# Nanobody variants against a cupin type-2 domain-containing protein

The target is a cupin type-2 domain-containing protein from the Terrabacteria group.

Target sequence: MPHTVITDLAETVTIQPGAVVSKVVHRDEDLDISVFGFDAGEALTEHTASRTAIVQVLEGRLRFTADGEDLDAGPGFWLHMTPGTPHALEAVEPTLMLLTLVRPA

Starting nanobody, numbered sequentially along the chain: QVQLVESGGGLVQAGGSLRLSCAASGSISRFNTAGWYRQAPGKQRELVAAILVGDIINYADSVKGRFTLSRDNAKNTVYLQMNSLKPEDTAVYYCNVFLNKFYWGQGTQVTVSS

Predicted complex (target, then binder):
């Protein structure tokens, strides 16, 4: 019976000095789940995604901008974005971010 | 063991173009992060462009609009197309990939003359 368990998402990625890194931790026909590791001060400049996206913070803190709104994204943060939503983010401190991308039906 | 081989560097006049290539041993698709960094003499290594999961490409502000990062999974190769080159782009360019840590190439020199 197919199910997937990851007991500690935060252990899937080790933050790299001076960098943003990412890793797919689960992929199926419905969604991709990825963990991003940001060193403090590292950023993703404004971009869009072609798929519905859910962003959560596992550890650390992001300054997240979506559709021009600035959001303080610490642990427990949950953001849903429709395809094409402009967004940018910067890590205030070393941060592990969870990204869920939903495949179109 | 991951091996990366850069090519395509050289001397070019300002306003010109170069295309850098980075060939990886094994399947490039298993590397969830791949990209290019550069280091000019006396300066710290800095991001140029990185491809991340979800088709996110992160460019340094100084190169956005001039450089294009791409990859060809069938050839296990990452490319950096560099247009409208400036003397400030002169540096050694290193490709890298992330698996459990960064793996780096040996670097290729890009020199832009004024």
């Amino acid at each position: 019976m197919p199910h997937t368990v990851i007991t500690d998402l935060a252990e899937t990625v080790t933050i790299q000095p001076g960098a943003v890194v990412s890793k797919v931790v689960h992929r199926d026909e419905d969604l991709d789940i990825s963990v991003f590791g940001f060193d403090a001060g590292e950023a993703l400049t404004e971009h869009t995604a072609s798929r519905t996206a859910i962003v959560q913070v596992l550890e650390g803190r992001l300054r997240f901008t979506a559709d021009g709104e600035d959001l303080d994204a610490g642990p427990g943060f949950w953001l849903h974005m429709t395809p094409g939503t402009p967004h940018a983010l910067e890590a205030v401190e070393p941060t592990l971010m969870l990204l869920t991308l939903v495949r179109p039906a | 063991q991951v091996q990366l081989v850069e090519s395509g560097g050289g001397l070019v006049q300002a306003g010109g173009s170069l295309r850098l290539s980075c060939a990886a041993s094994g399947s490039i698709s298993r590397f969830n992060t791949a990209g290019w960094y550069r280091q000019a003499p006396g300066k710290q290594r800095e991001l140029v462009a990185a491809i991340l999961v979800g088709d996110i490409i992160n460019y340094a502000d100084s190169v956005k609009g001039r450089f294009t990062l791409s990859r060809d999974n069938a050839k296990n190769t990452v490319y950096l197309q560099m247009n409208s080159l400036k003397p400030e782009d002169t540096a050694v360019y290193y490709c890298n990939v992330f698996l459990n840590k960064f793996y780096w190439g040996q670097g290729t020199q890009v020199t832009v003359s004024s």

All structures and binding effects here are computed predictions, not measurements.

1. N32Y/N58S is predicted to leave the binder holding the target much less tightly. In the starting design, binder N32 (CDR1) hydrogen-bonds to target S22 and V24, and binder N58 (CDR2) to the backbone of target A43 and T45. The variant has no reliable pose, so the start remains the incumbent.

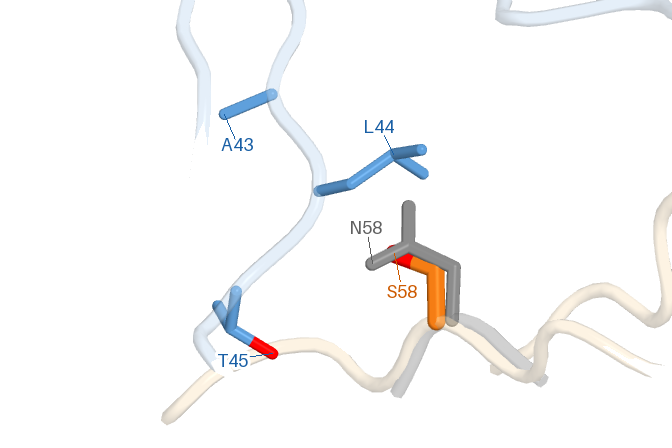
N58S beside target A43, L44 and T45, with the old side chain gray, the new one orange and target residues blue. These views use one predicted model apiece and draw its polar contacts as dashes; the text goes by what most predictions agree on, which may be fewer bonds.

2. Engineered into the incumbent, L52A/F102R sharply loosens modelled binding. Binder L52 (CDR2) lies against target V20, V21, S22 and F36, and binder F102 (CDR3) against target Q16, A19 and V21. The variant cannot be placed confidently; a smaller side chain and an added charge may suit these largely nonpolar patches poorly.

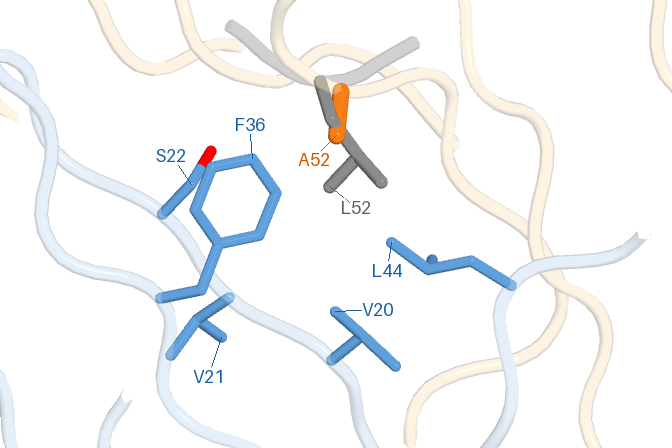
L52A with target V20, V21, S22, F36 and L44.

3. Within the binder, L52E/N58L greatly decreases predicted affinity. No dependable pose emerges. Glutamate would bring charge to the greasy patch around target F36, while leucine cannot make the side-chain hydrogen bonds of binder N58. Either could be responsible.

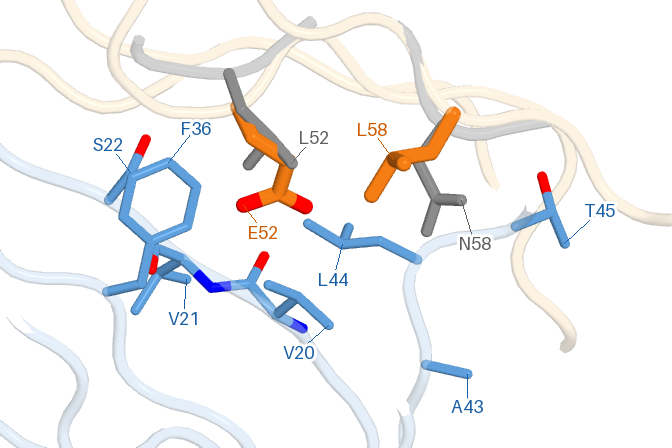
L52E/N58L laid onto the incumbent's pose, near target V20, F36 and T45.

4. N32L/F102Y is expected to leave the binder attached less tightly. It removes the amide of binder N32, a hydrogen-bond partner of target V24, and adds a hydroxyl near target A19 and V21. The pose is too uncertain to show which matters.

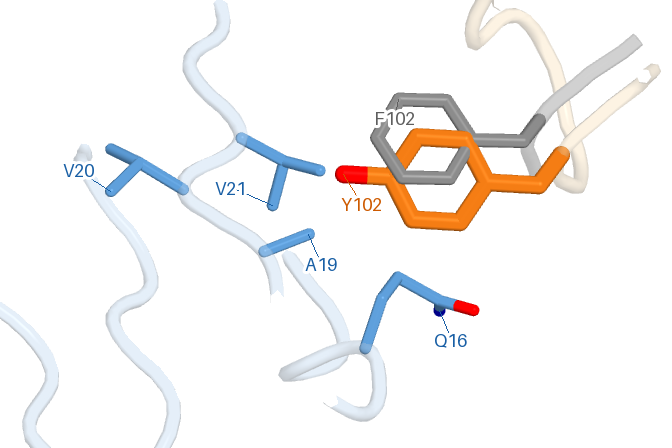
F102Y beside target Q16, A19, V20 and V21.

5. Introduced into the incumbent, T33R/N58L loosens predicted binding. Binder T33 (CDR1) rests on target V21 and hydrogen-bonds to both backbone and side chain of S22. Arginine may be too bulky there, but the amide of binder N58 also goes, and the new contacts are unresolved.

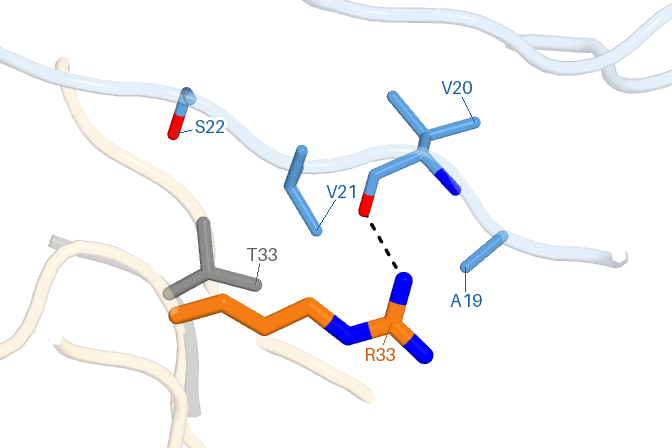
T33R with target A19, V20, V21 and S22.

6. R30Q/L52F/N100D greatly increases the binder's computed affinity. Binder Q30 hydrogen-bonds to target R27, where the old arginine, perhaps repelled, made no lasting contact. Binder F52 trades target V21 for L44 while keeping V20, S22 and F36. Binder N100 only grazed target Q16, and D100 has no steady partner. Credit cannot be divided, and all three swaps enter the incumbent.

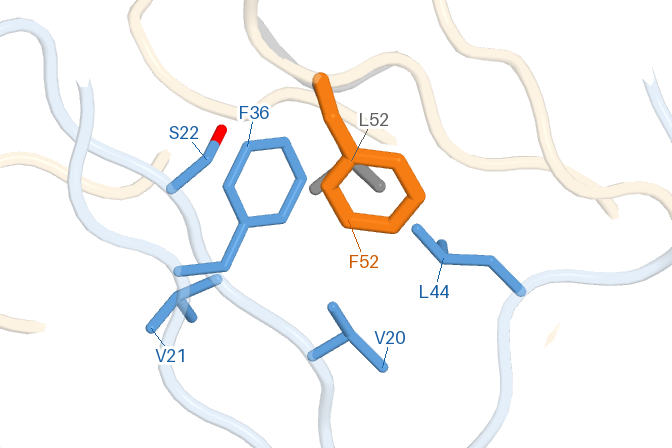
L52F among target V20, V21, S22, F36 and L44.

7. G54N/N58H is predicted to leave a much looser complex. Binder N54 (CDR2) adds hydrogen bonds to target R27 and S34, where glycine only brushed L101. Binder H58 keeps the backbone bond to target T45 but loses A43, and binder I56 leaves target L44 and H47. These losses may outweigh the new bonds.

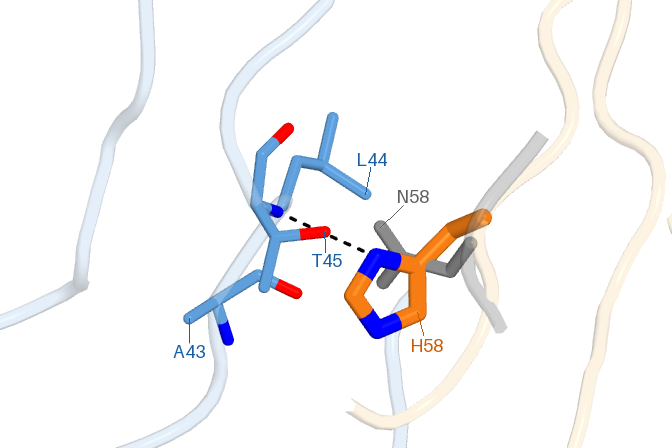
N58H beside target A43, L44 and T45.

8. Built into the incumbent, V53I/N58F markedly loosens modelled binding. The pose shifts: binder I53 (CDR2) loses valine's backbone hydrogen bond to target S22, and binder N32 loses its bonds too. Binder F58 touches target L44, T45 and H47 without hydrogen bonding. The added bulk may push the loops out of register.

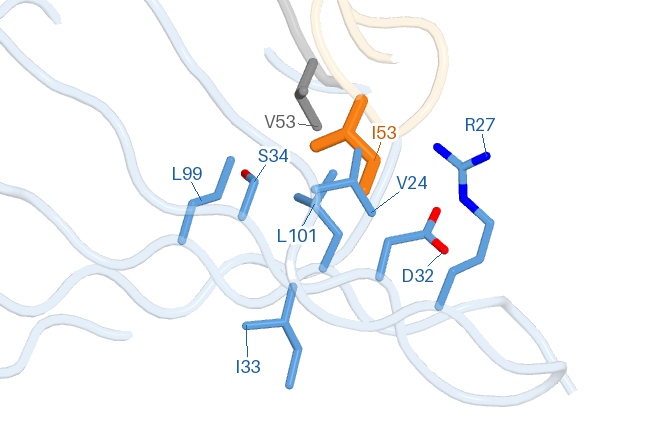
V53I near target V24, D32 and S34.

9. V53S/F98N/F102Q leaves predicted affinity about the same. Binder S53 replaces packing with hydrogen bonds to target S22, K23 and V24. In CDR3, binder N98 largely gives up target Q16 and V21, while binder Q102 retains both. Binder Y37 gains target A19 and V20, so new contacts may offset lost ones. The incumbent stays.

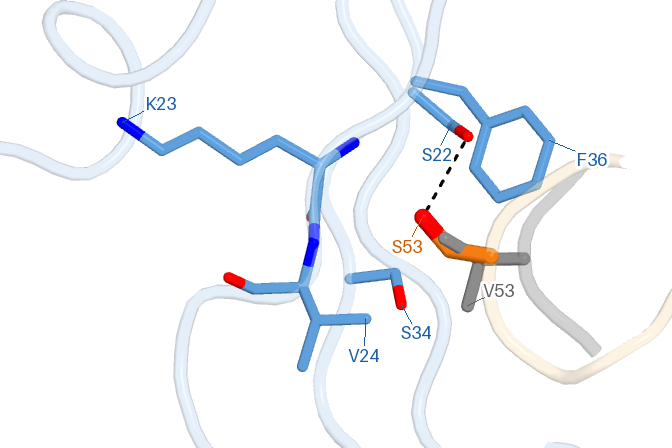
V53S with target S22, K23, V24, S34 and F36.

10. N32Y/F102L is expected to leave the binder holding on more tightly. Binder Y32 loses asparagine's hydrogen bonds but stays against target K23. Binder L102 gains a backbone hydrogen bond to target Q16 and releases A19. Binder Y37 engages target A19 and V20, and binder N58 bonds to target H47, suggesting a favorable resettling. Both swaps carry forward.

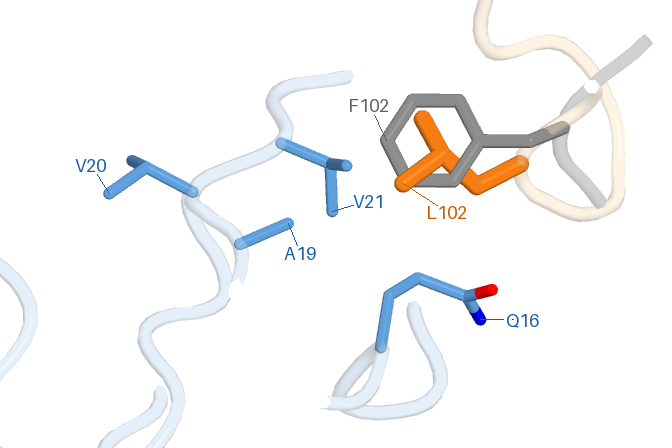
F102L beside target Q16, A19, V20 and V21.

11. Engineered into the incumbent, Y32W/F52L roughly preserves computed binding. Binder W32 adds target V24 to its K23 contact, while binder L52 no longer reaches target L44. Binder D55 gains a salt bridge to target R51 as binder N58 loses some hydrogen bonds. The changes may cancel, and neither swap is kept.

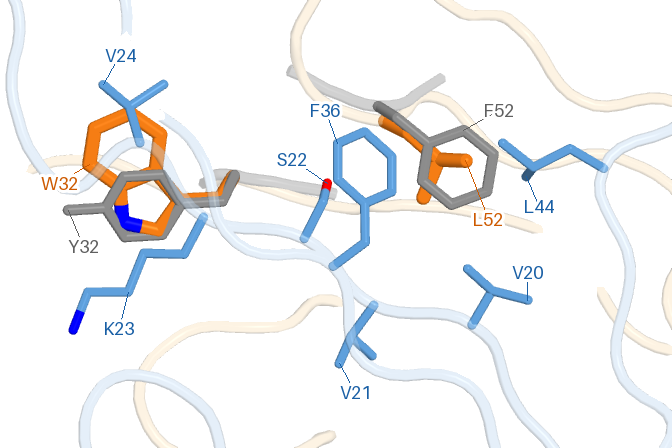
Y32W/F52L near target K23, V24, F36 and L44.

12. Within the binder, T33F/V53Q steeply decreases predicted affinity. Binder T33 and V53 are compact residues that both hydrogen-bond to target S22. Larger side chains plausibly obstruct that close approach, though there is no trustworthy pose to confirm it.

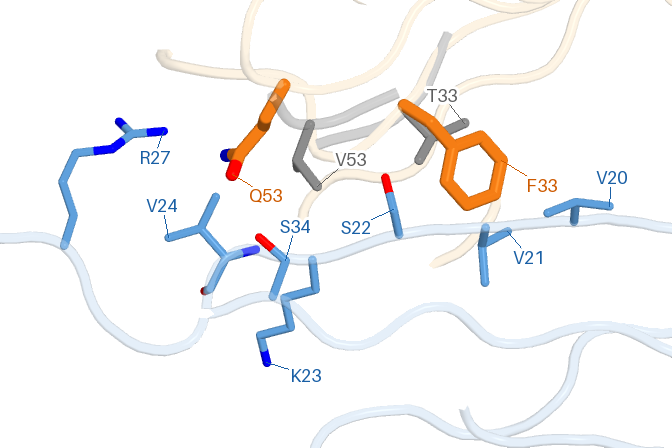
T33F/V53Q laid onto the incumbent's pose, near target V21, S22 and V24.

13. Y32I/N58D is predicted to leave the binder far more weakly attached. Binder I32 loses tyrosine's contact with target K23. Binder D58 still bonds to target T45 but no longer to H47. Aspartate matches asparagine's shape, yet its charge and lack of a side-chain donor may be costly here.

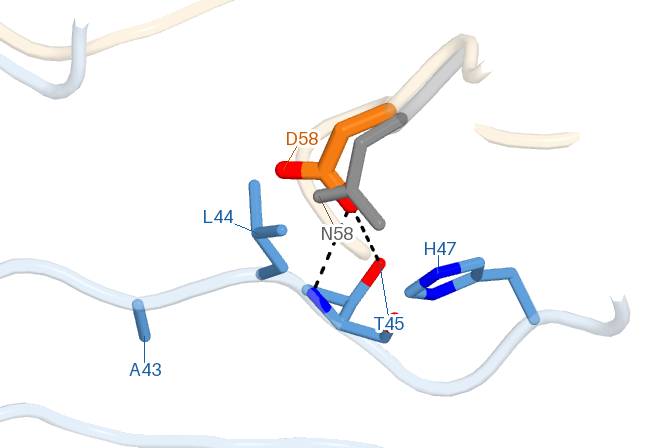
N58D beside target A43, L44, T45 and H47.

14. Added to the incumbent, I56P/F98H/L102E greatly loosens modelled binding. Binder I56 only skims the target, but proline could distort CDR2. Binder F98 and L102 both cover target Q16 and V21, and polar replacements may serve that surface poorly. The variant's placement is uncertain.

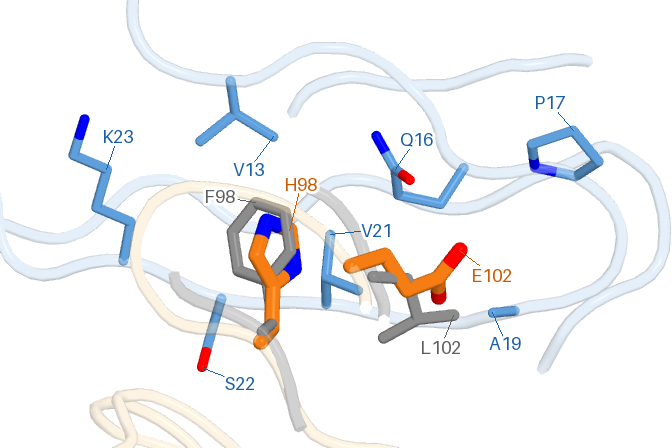
F98H/L102E laid onto the incumbent's pose, near target Q16, V21 and S22.

15. G54F/K101T increases the binder's predicted affinity. Where glycine hardly reached the target, binder F54 packs against target V24, R27, D32, I33, S34 and L101. Binder position 101 merely grazes target Q16 before and after, so the ring filling unused space is the likelier cause, though it is not tested alone. Both swaps join the incumbent.

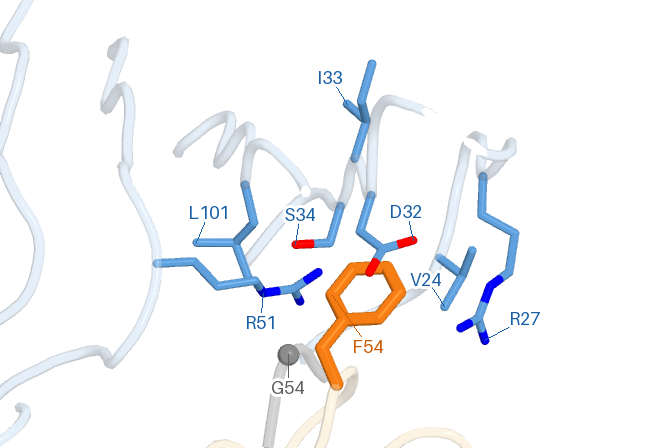
G54F among target V24, R27, D32, I33, S34, R51 and L101.

16. Y32F/F54Y/L102F is expected to leave the binder gripping much less tightly. Binder F32 keeps target K23 and V24, while binder Y54 exchanges target R27 and I33 for L99. Binder F102 regains target A19, and binder Y37 loses target A19 and V20. A poorly accommodated hydroxyl or competition for target A19 could contribute.

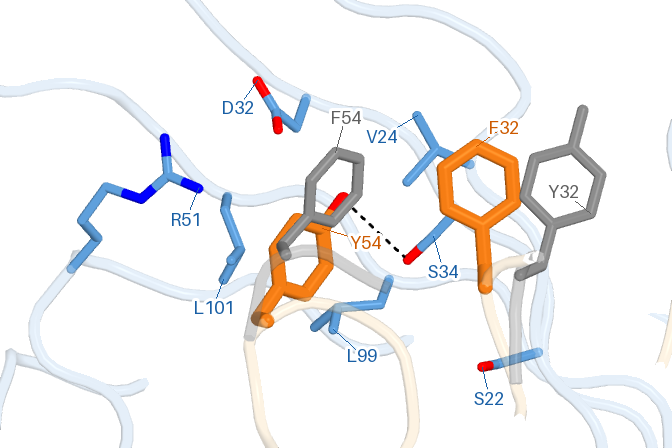
Y32F/F54Y near target V24, D32, S34, L99 and L101.

17. Placed in the incumbent, Y32N/F54N loosens computed binding. Binder N32 keeps target K23 but loses V24. Binder N54 hydrogen-bonds to target R27 and S34 but gives up the ring's contacts with V24 and I33. The polar bonds seem not to repay the lost aromatic packing.

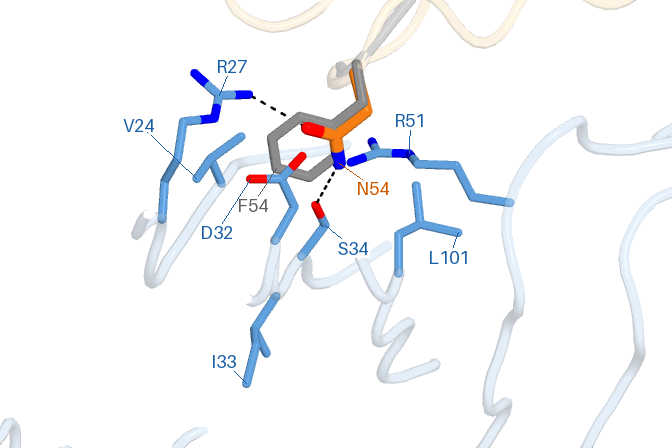
F54N near target V24, R27, I33 and S34.

18. Within the binder, I56L/L102V does not appreciably alter predicted affinity. Binder position 56 remains marginal beside target F36, L99 and L101. Binder V102 keeps leucine's packing and backbone hydrogen bond with target Q16, which may explain the tolerance. The incumbent stands.

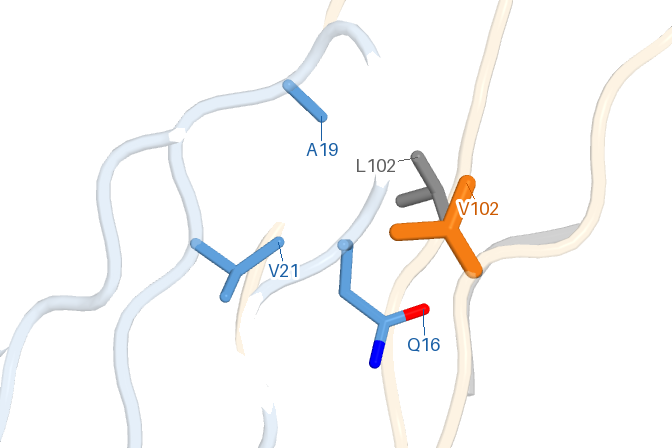
L102V beside target Q16, A19 and V21.

The best design is variant 15, which carries R30Q/N32Y/L52F/G54F/N100D/K101T/F102L relative to the start. Its interface is confidently modelled, and its predicted binding is far stronger than the starting nanobody's.

Final sequence: QVQLVESGGGLVQAGGSLRLSCAASGSISQFYTAGWYRQAPGKQRELVAAIFVFDIINYADSVKGRFTLSRDNAKNTVYLQMNSLKPEDTAVYYCNVFLDTLYWGQGTQVTVSS

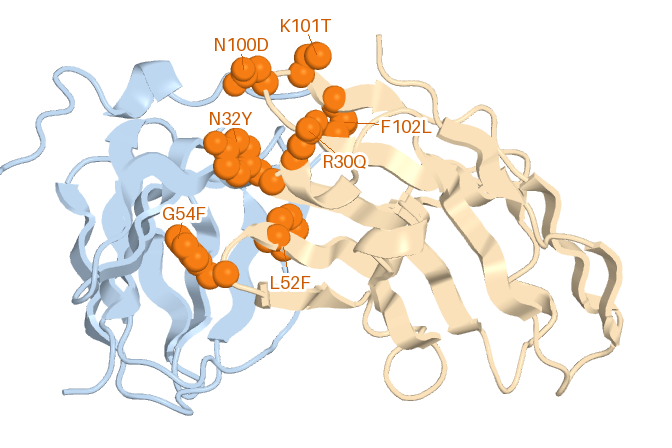
The final complex, with the target pale blue, the binder pale orange and side chains that differ from the start as orange spheres.

The predictions favor a binder that hydrogen-bonds to the target strand at S22 and the loop at T45, with hydrophobic packing around those anchors. Because swaps always come in groups, preferences at single positions are inferences.

On the binder, the anchors call for compact residues at 33 and 53 (threonine and valine, with serine tolerated at 53 in one combination) and asparagine at 58. Every variant replacing T33 or N58 fares worse. For packing, the models favor phenylalanine or leucine at binder 52 against target V20 and F36, phenylalanine at binder 54 between target V24 and L101, and an aromatic at binder 32 over target K23. In the final CDR3, F98 covers target Q16 and V21, binder D100 forms a salt bridge with target K23, and binder 102 meets target Q16 with leucine, though valine also serves.

The predictions argue against bulk at binder 33 and 53, alanine or glutamate at 52, asparagine or tyrosine at 54, and charge at 102. New hydrogen bonds are no guarantee of stronger predicted binding when packing or existing anchors are lost alongside them.